Substitutions in a minibinder directed at the alkaline shock family protein YloU

The target was the alkaline shock family protein YloU from Pseudonocardia, possibly a single domain of it.

Target sequence: MMRAQLDQLGRIARAVLDCPDVVSLHAGPTGRIASATATGRIVGLLFQGQCLVVGVIAERDTTNAEVTASVRRAVRPLLPGPMAVTVIVSAPRPSTAGV

Starting minibinder sequence: HPSEEELKLYKRLEKLLYRLKTAFYMKMYGLSEEEAKKKAKEEVEKVPPEQYMDAILKVLGGMPGLDVDIYESEDEINFDVTP

Folding the sequences together gives this model.
């Protein structure tokens, strides 16, 4: 059971990252959207109760609605049943030169 | 100058938690908006700020069949419930 769920998380991560609207998986504003695995940690995916929580950073020219629809469509077929999908779209933090 | 960003984040997470709990009580327990807001406020006041995100996740996990989209911007965190 646990091994099947861990394999599923890997498949979900690949599906999310294959979305052209997605730059990366993201652990959320406090780093809490992540799952432990036998080999480490999967950032941006968390099963919480009856919900899969997916954190992403979206492509610059994509609307929030487009990203969330793409992510949800990509992950829904991989879920083991009727499960809610929450998508957290984080804005990319600007990386600026010096202070 | 250590925690200005953390304080801003905690304030935004507090608002998100409050709004999610209000929606939770209205949809899952059938409370009126006024009753749901009161109950949400009472519960959020008891949550330490460093635990706001854990509490948010717990609310999300308790709403089966309701997809939620959360959008974080520079100044706020908003959410939308998807049918």
């Amino acid at each position: 059971m646990m091994r099947a769920q861990l394999d599923q998380l890997g498949r979900i991560a690949r599906a999310v990252l294959d979305c052209p609207d997605v730059v990366s998986l993201h652990a959320g504003p406090t780093g809490r959207i992540a799952s432990a695995t036998a080999t480490g940690r999967i950032v941006g995916l968390l099963f919480q109760g009856q919900c899969l929580v997916v954190g992403v950073i979206a492509e610059r020219d994509t609307t929030n609605a487009e990203v969330t629809a793409s992510v949800r469509r990509a992950v829904r077929p991989l879920l083991p049943g009727p499960m809610a999908v929450t998508v957290i779209v984080s804005a990319p933090r600007p990386s600026t030169a010096g202070v | 100058h250590p925690s200005e960003e953390e304080l801003k984040l905690y304030k935004r997470l507090e608002k998100l938690l409050y709004r999610l709990k209000t929606a939770f009580y209205m949809k899952m327990y059938g409370l009126s908006e006024e009753e749901a807001k009161k109950k949400a406020k009472e519960e959020v006041e008891k949550v330490p700020p460093e635990q706001y995100m854990d509490a948010i996740l717990k609310v999300l996990g308790g709403m089966p069949g309701l997809d939620v989209d959360i959008y974080e911007s520079e100044d706020e965190i908003n959410f939308d419930v998807t049918p």

However plausible they appear, all structures and binding effects described here were computed, not measured.

Q51K was flagged as probably neutral for predicted affinity. Neither glutamine nor lysine at this position in the binder's third helix made lasting contact with the target, so the added charge had no evident partner. The starting design remained the parent.

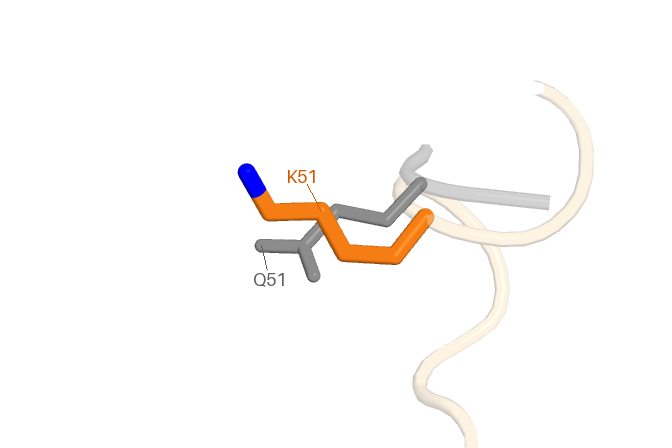
Q51K, with the old side chain gray and the new one orange; target residues, blue in the close-ups, are too distant to be drawn here. Here and below, any dashes link polar atoms that lie close in one sampled model; the text follows the consensus of the predictions, so the two can differ.

The Y29H/P48A/E72I mutant's predicted affinity stayed level with the parent's. Binder positions 29 and 48 did not engage the target. In the binder's first strand, E72 had rested against target P29 and hydrogen-bonded to target S90. Isoleucine gave up that bond but added contact with target I88, keeping the backbone hydrogen bonds to V89 and A91. Polar and nonpolar contacts may have traded evenly, and the mutant was not retained.

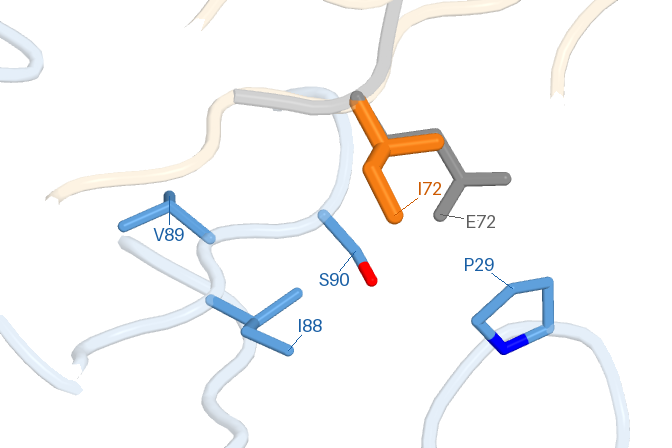
E72I with target P29, I88, V89 and S90.

For Y29H alone, modelled binding was essentially unchanged. Both rings at this first-helix position stayed clear of the target, which suggested that the substitution had also contributed little to the preceding mutant. The parent was kept.

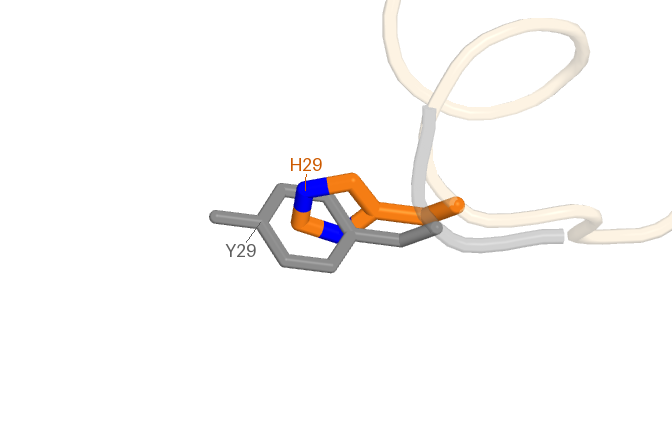
Y29H, with no target residue near enough to be drawn.

The binder with L13W/M53Y was predicted to be weaker than the parent. In the first helix, tryptophan turned a glancing approach to target P29 and T30 into direct contact. In the third, tyrosine also settled against P29, abandoning methionine's contacts with target T30 and R32. Binder L9 lost target P29, and binder L57 lost target L46. Large rings may have crowded this target loop and displaced their neighbours, and both were discarded.

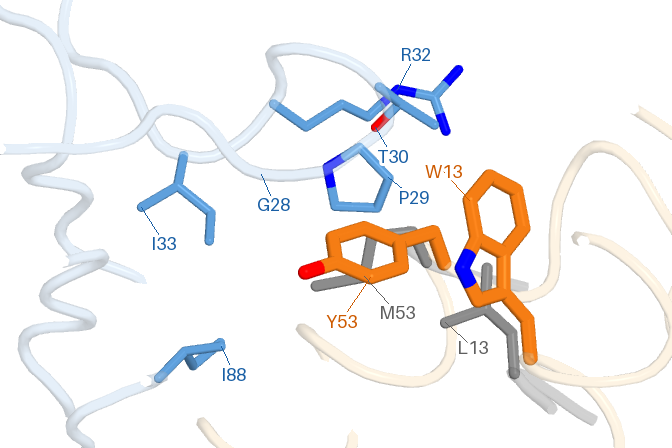
M53Y and L13W with target G28, P29, T30, R32, I33 and I88.

I70V/E72S was flagged for a predicted loss of affinity. Both strand positions kept their backbone hydrogen bonds to the target. However, the shorter valine reached target I88 but no longer T86, while serine lost glutamate's contact with target P29 and its bond to S90. The paired strands appeared to need side-chain coverage as well, and the parent was kept.

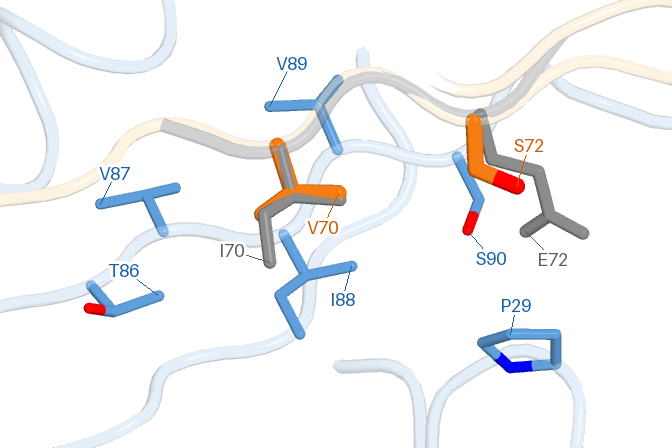
I70V and E72S with target P29, T86, V87, I88, V89 and S90.

The L66Y mutant's predicted affinity rose above the parent's. This residue lay in the loop preceding the binder's first strand, and tyrosine, like leucine, only grazed target A84. The contacts therefore did not explain the gain, although the substitution was clearly its source. L66Y became the parent.

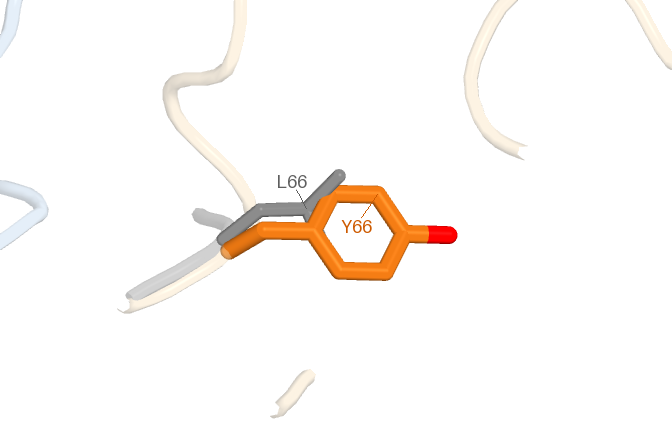
L66Y, with no target residue near enough to be drawn.

For P64I, modelled binding stayed where it was. Isoleucine in this binder loop lay against target Q50 just as proline had, while binder L57 lost contact with target I33. The proline ring thus seemed dispensable, but its replacement offered no advantage and was not adopted.

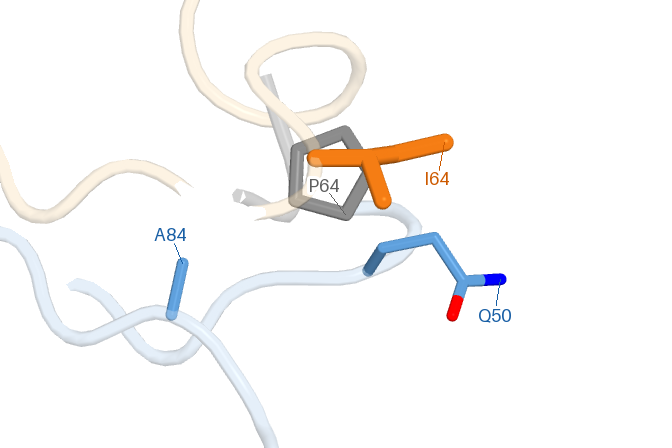
P64I with target Q50 and A84.

The binder with L57F/P64V/D67E was predicted to be comparable to the parent. In the third helix, phenylalanine kept leucine's contacts with target I33, L46 and Q48 and exchanged V53 for R32. Valine lost target Q50. At the start of the binder's strand, glutamate preserved the salt bridges to target R72 and R76 and the hydrogen bond to the V85 backbone, and also reached A84. Conserving the negative charge plausibly helped, though gains and losses may have cancelled. The parent was unchanged.

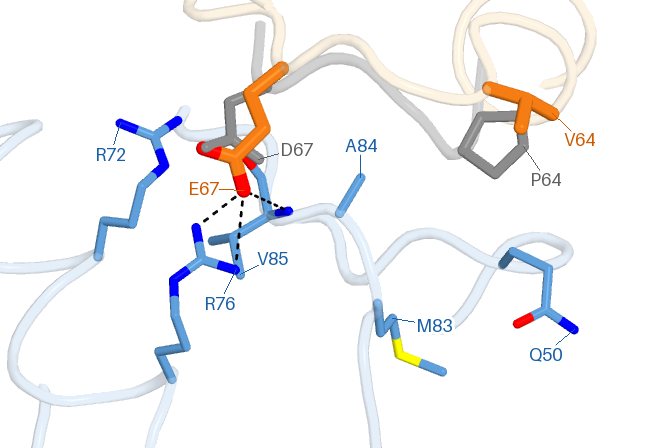
D67E and P64V with target Q50, R72, R76, M83, A84 and V85.

E72I/V81I was flagged for a predicted gain in affinity. Isoleucine at binder position 72 replaced glutamate's interactions with target S90 by nonpolar contact with P29 and I88, and its backbone now bonded to target A91 as well as V89. A branched hydrophobic side chain suits both a strand and such neighbours. Position 81, in the binder's second strand, did not touch the target before or after. Since E72I had earlier appeared in a neutral mutant, it could not be credited alone. Both substitutions were carried forward.

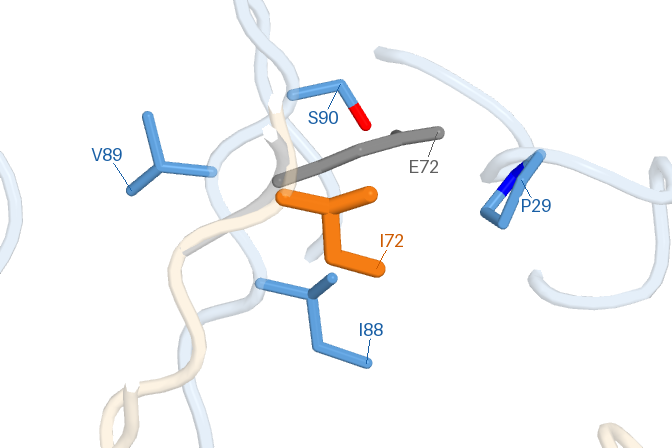
E72I with target P29, I88, V89 and S90.

The L60R mutant's predicted affinity fell below the parent's. Leucine in the third helix had rested on target T86; arginine kept that contact, hydrogen-bonded to it and reached target C51. Meanwhile, binder M53, L57 and V68 lost their side-chain contacts with target I33, L46 and T86, respectively. A long, charged side chain probably disturbed the surrounding hydrophobic packing by more than new hydrogen bonds could repay, and leucine was retained.

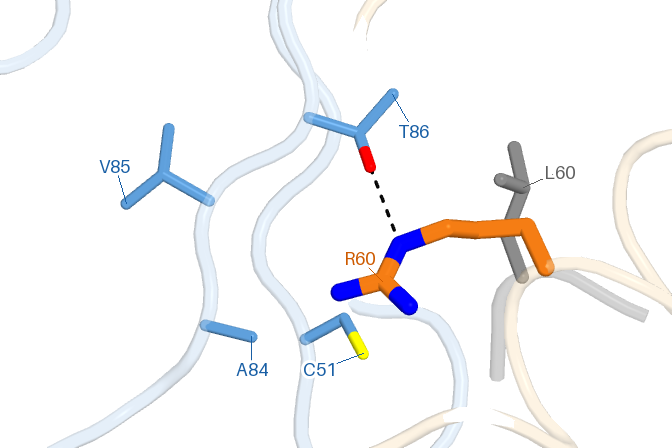
L60R with target C51, A84, V85 and T86.

For K58P/P64T/N78P, modelled binding improved. Proline at binder position 58, in the third helix, only brushed target Q48, as lysine had. Threonine maintained the loop's contact with target Q50, and loop position 78 stayed away from the target. Binder I72 gained contact with target V89 but lost its backbone bond to A91. These shifts offered no clear explanation, although the prolines might have altered the binder's own conformation. All three substitutions entered the parent.

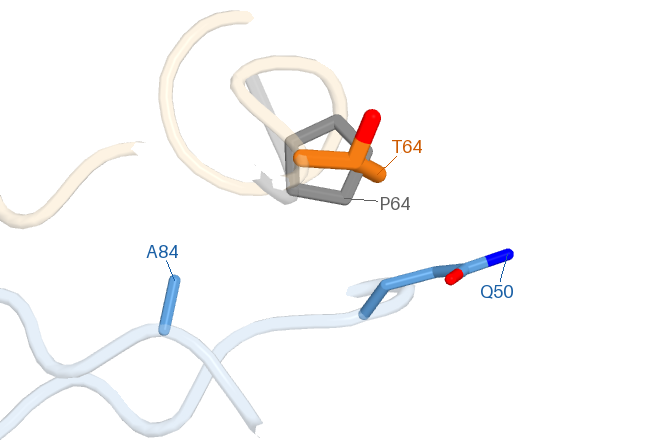
P64T with target Q50 and A84.

The binder with T64P/I72Y/P78N was predicted to be weaker than the parent. Two substitutions restored the original loop residues, with proline now only skimming target Q50 and A84. Tyrosine kept isoleucine's contacts with target P29 and I88 to S90 and added a hydrogen bond to target H26, while binder L57 lost target R32. The extra bond did not secure a gain, but the effects of the ring and the reversions could not be separated. The parent was kept.

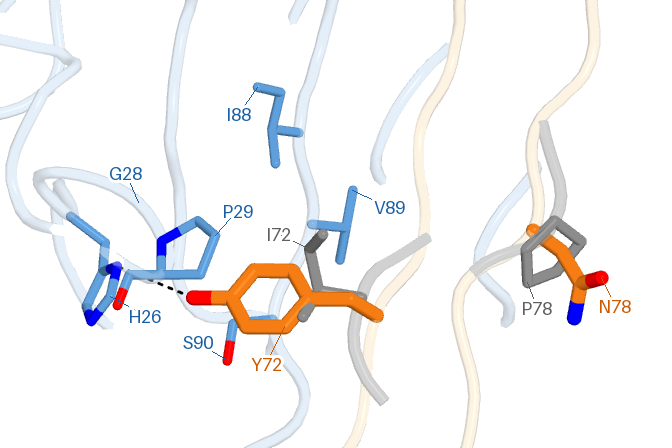
I72Y and P78N with target H26, G28, P29, I88, V89 and S90.

G61H/D67W/D69F was flagged for a large predicted loss of affinity. No reliable bound arrangement emerged, so the new contacts were unknown. In the parent, binder D67 had formed salt bridges with target R72 and R76, and binder D69 had paired with R72 and hydrogen-bonded to target T68. Aromatic rings could not supply those charges. Histidine also added bulk where the third helix passed target Q48, Q50 and C51. Either effect could have contributed, and the mutant was discarded.

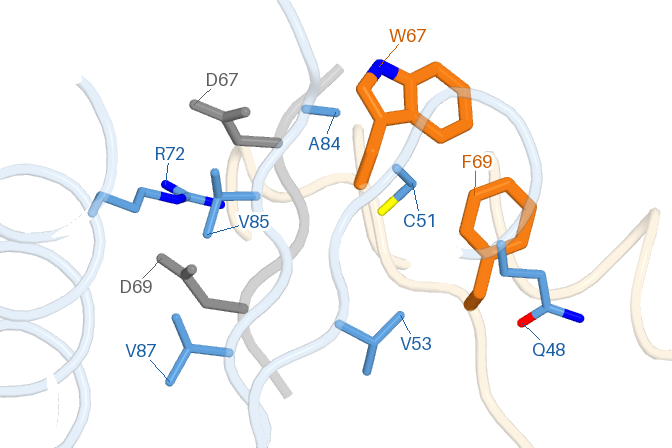
D67W and D69F with target Q48, C51, V53, R72, A84, V85 and V87.

The M63A/V68L mutant's predicted affinity sank far below the parent's. Alanine in the binder loop came only marginally near target A84, where methionine had made no lasting contact. Leucine preserved valine's contact with target T86 and its backbone bond to V87, and added a backbone hydrogen bond to target R72. These contacts did not account for so large a loss. Leucine's lower strand preference, or lost internal support from methionine, might have mattered. Neither substitution was kept.

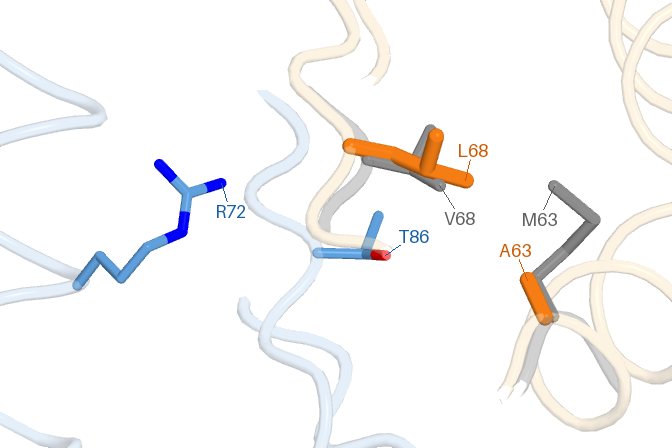
V68L and M63A with target R72 and T86.

For L57F/Y71H/I72Y, modelled binding worsened greatly. Phenylalanine kept leucine's contacts and added target I33, but the binder's strand lost coverage. Histidine retained target N64 without reaching V89, and tyrosine at position 72 lost side-chain contact with target I88, V89 and S90, keeping P29. Because L57F had appeared in a neutral mutant, the strand substitutions were the likelier cause, though neither was isolated. The parent stood.

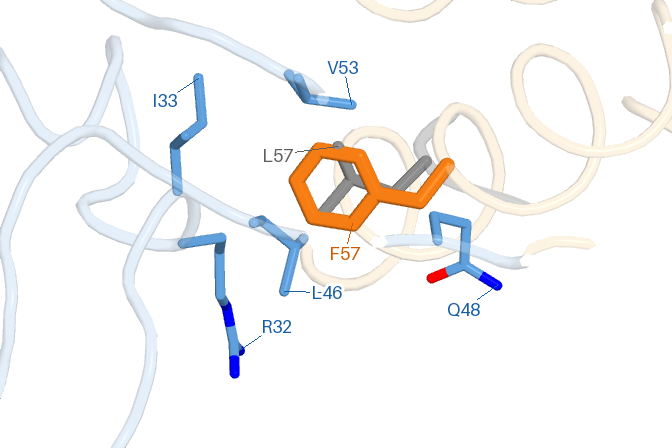
L57F with target R32, I33, L46, Q48 and V53.

The binder with V68Y/D69M was predicted to be far weaker than the parent. Tyrosine gained a backbone hydrogen bond to target R72 but lost valine's contact with T86 and its backbone bond to V87. Methionine still touched target T68, without aspartate's hydrogen bond to it or salt bridge to R72. Binder D67 also lost its salt bridge to R72. Strand pairing and charge pairing thus appeared to weaken together, and the mutant was discarded.

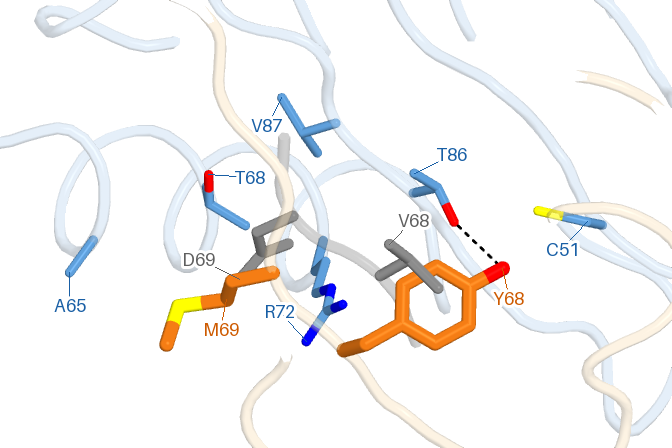
V68Y and D69M with target C51, A65, T68, R72, T86 and V87.

The best design overall carried K58P/P64T/L66Y/E72I/N78P/V81I. It was predicted to bind far better than the starting design, with a confidently modelled interface.

Final minibinder sequence: HPSEEELKLYKRLEKLLYRLKTAFYMKMYGLSEEEAKKKAKEEVEKVPPEQYMDAILPVLGGMTGYDVDIYISEDEIPFDITP

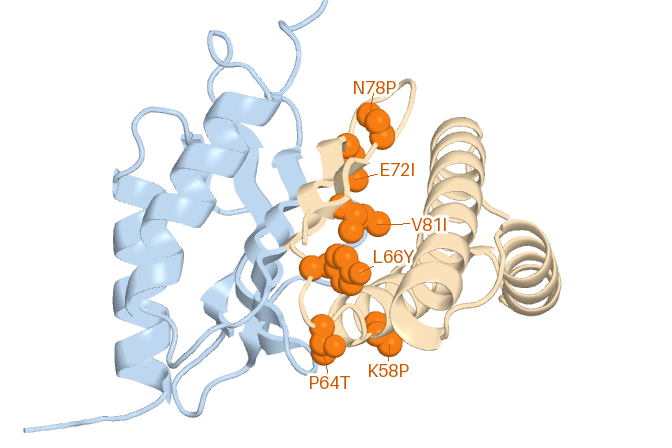
The final complex, with the target pale blue, the binder pale orange and side chains that differ from the start shown as orange spheres.

Taken together, the predictions favored a binder strand, residues 67 to 72, paired with the target backbone at V87 and V89. Facing target R72 and R76, they favored acidic residues: aspartate or possibly glutamate at binder position 67, and aspartate at 69. The best design placed branched hydrophobic residues, V68, I70 and I72, over target T86, I88 and P29, with binder Y71 spanning target N64 and V89. Its third helix supplied flexible nonpolar M53, L57 and L60 against target T30, I33, L46 and T86, and an acidic D54 for target R32. Tyrosine at binder position 66 was favored for reasons the contacts left open.

The predictions disfavored arginine at binder position 60 and, with less certainty because they came in combinations, loss of the strand's acidic residues, larger side chains at 68, shorter ones at 70 and 72, tyrosine at 72, and large rings at 13 and 53. Added hydrogen bonds repeatedly accompanied weaker predicted binding, so preserving the existing packing and salt bridges appeared more valuable than acquiring new contacts.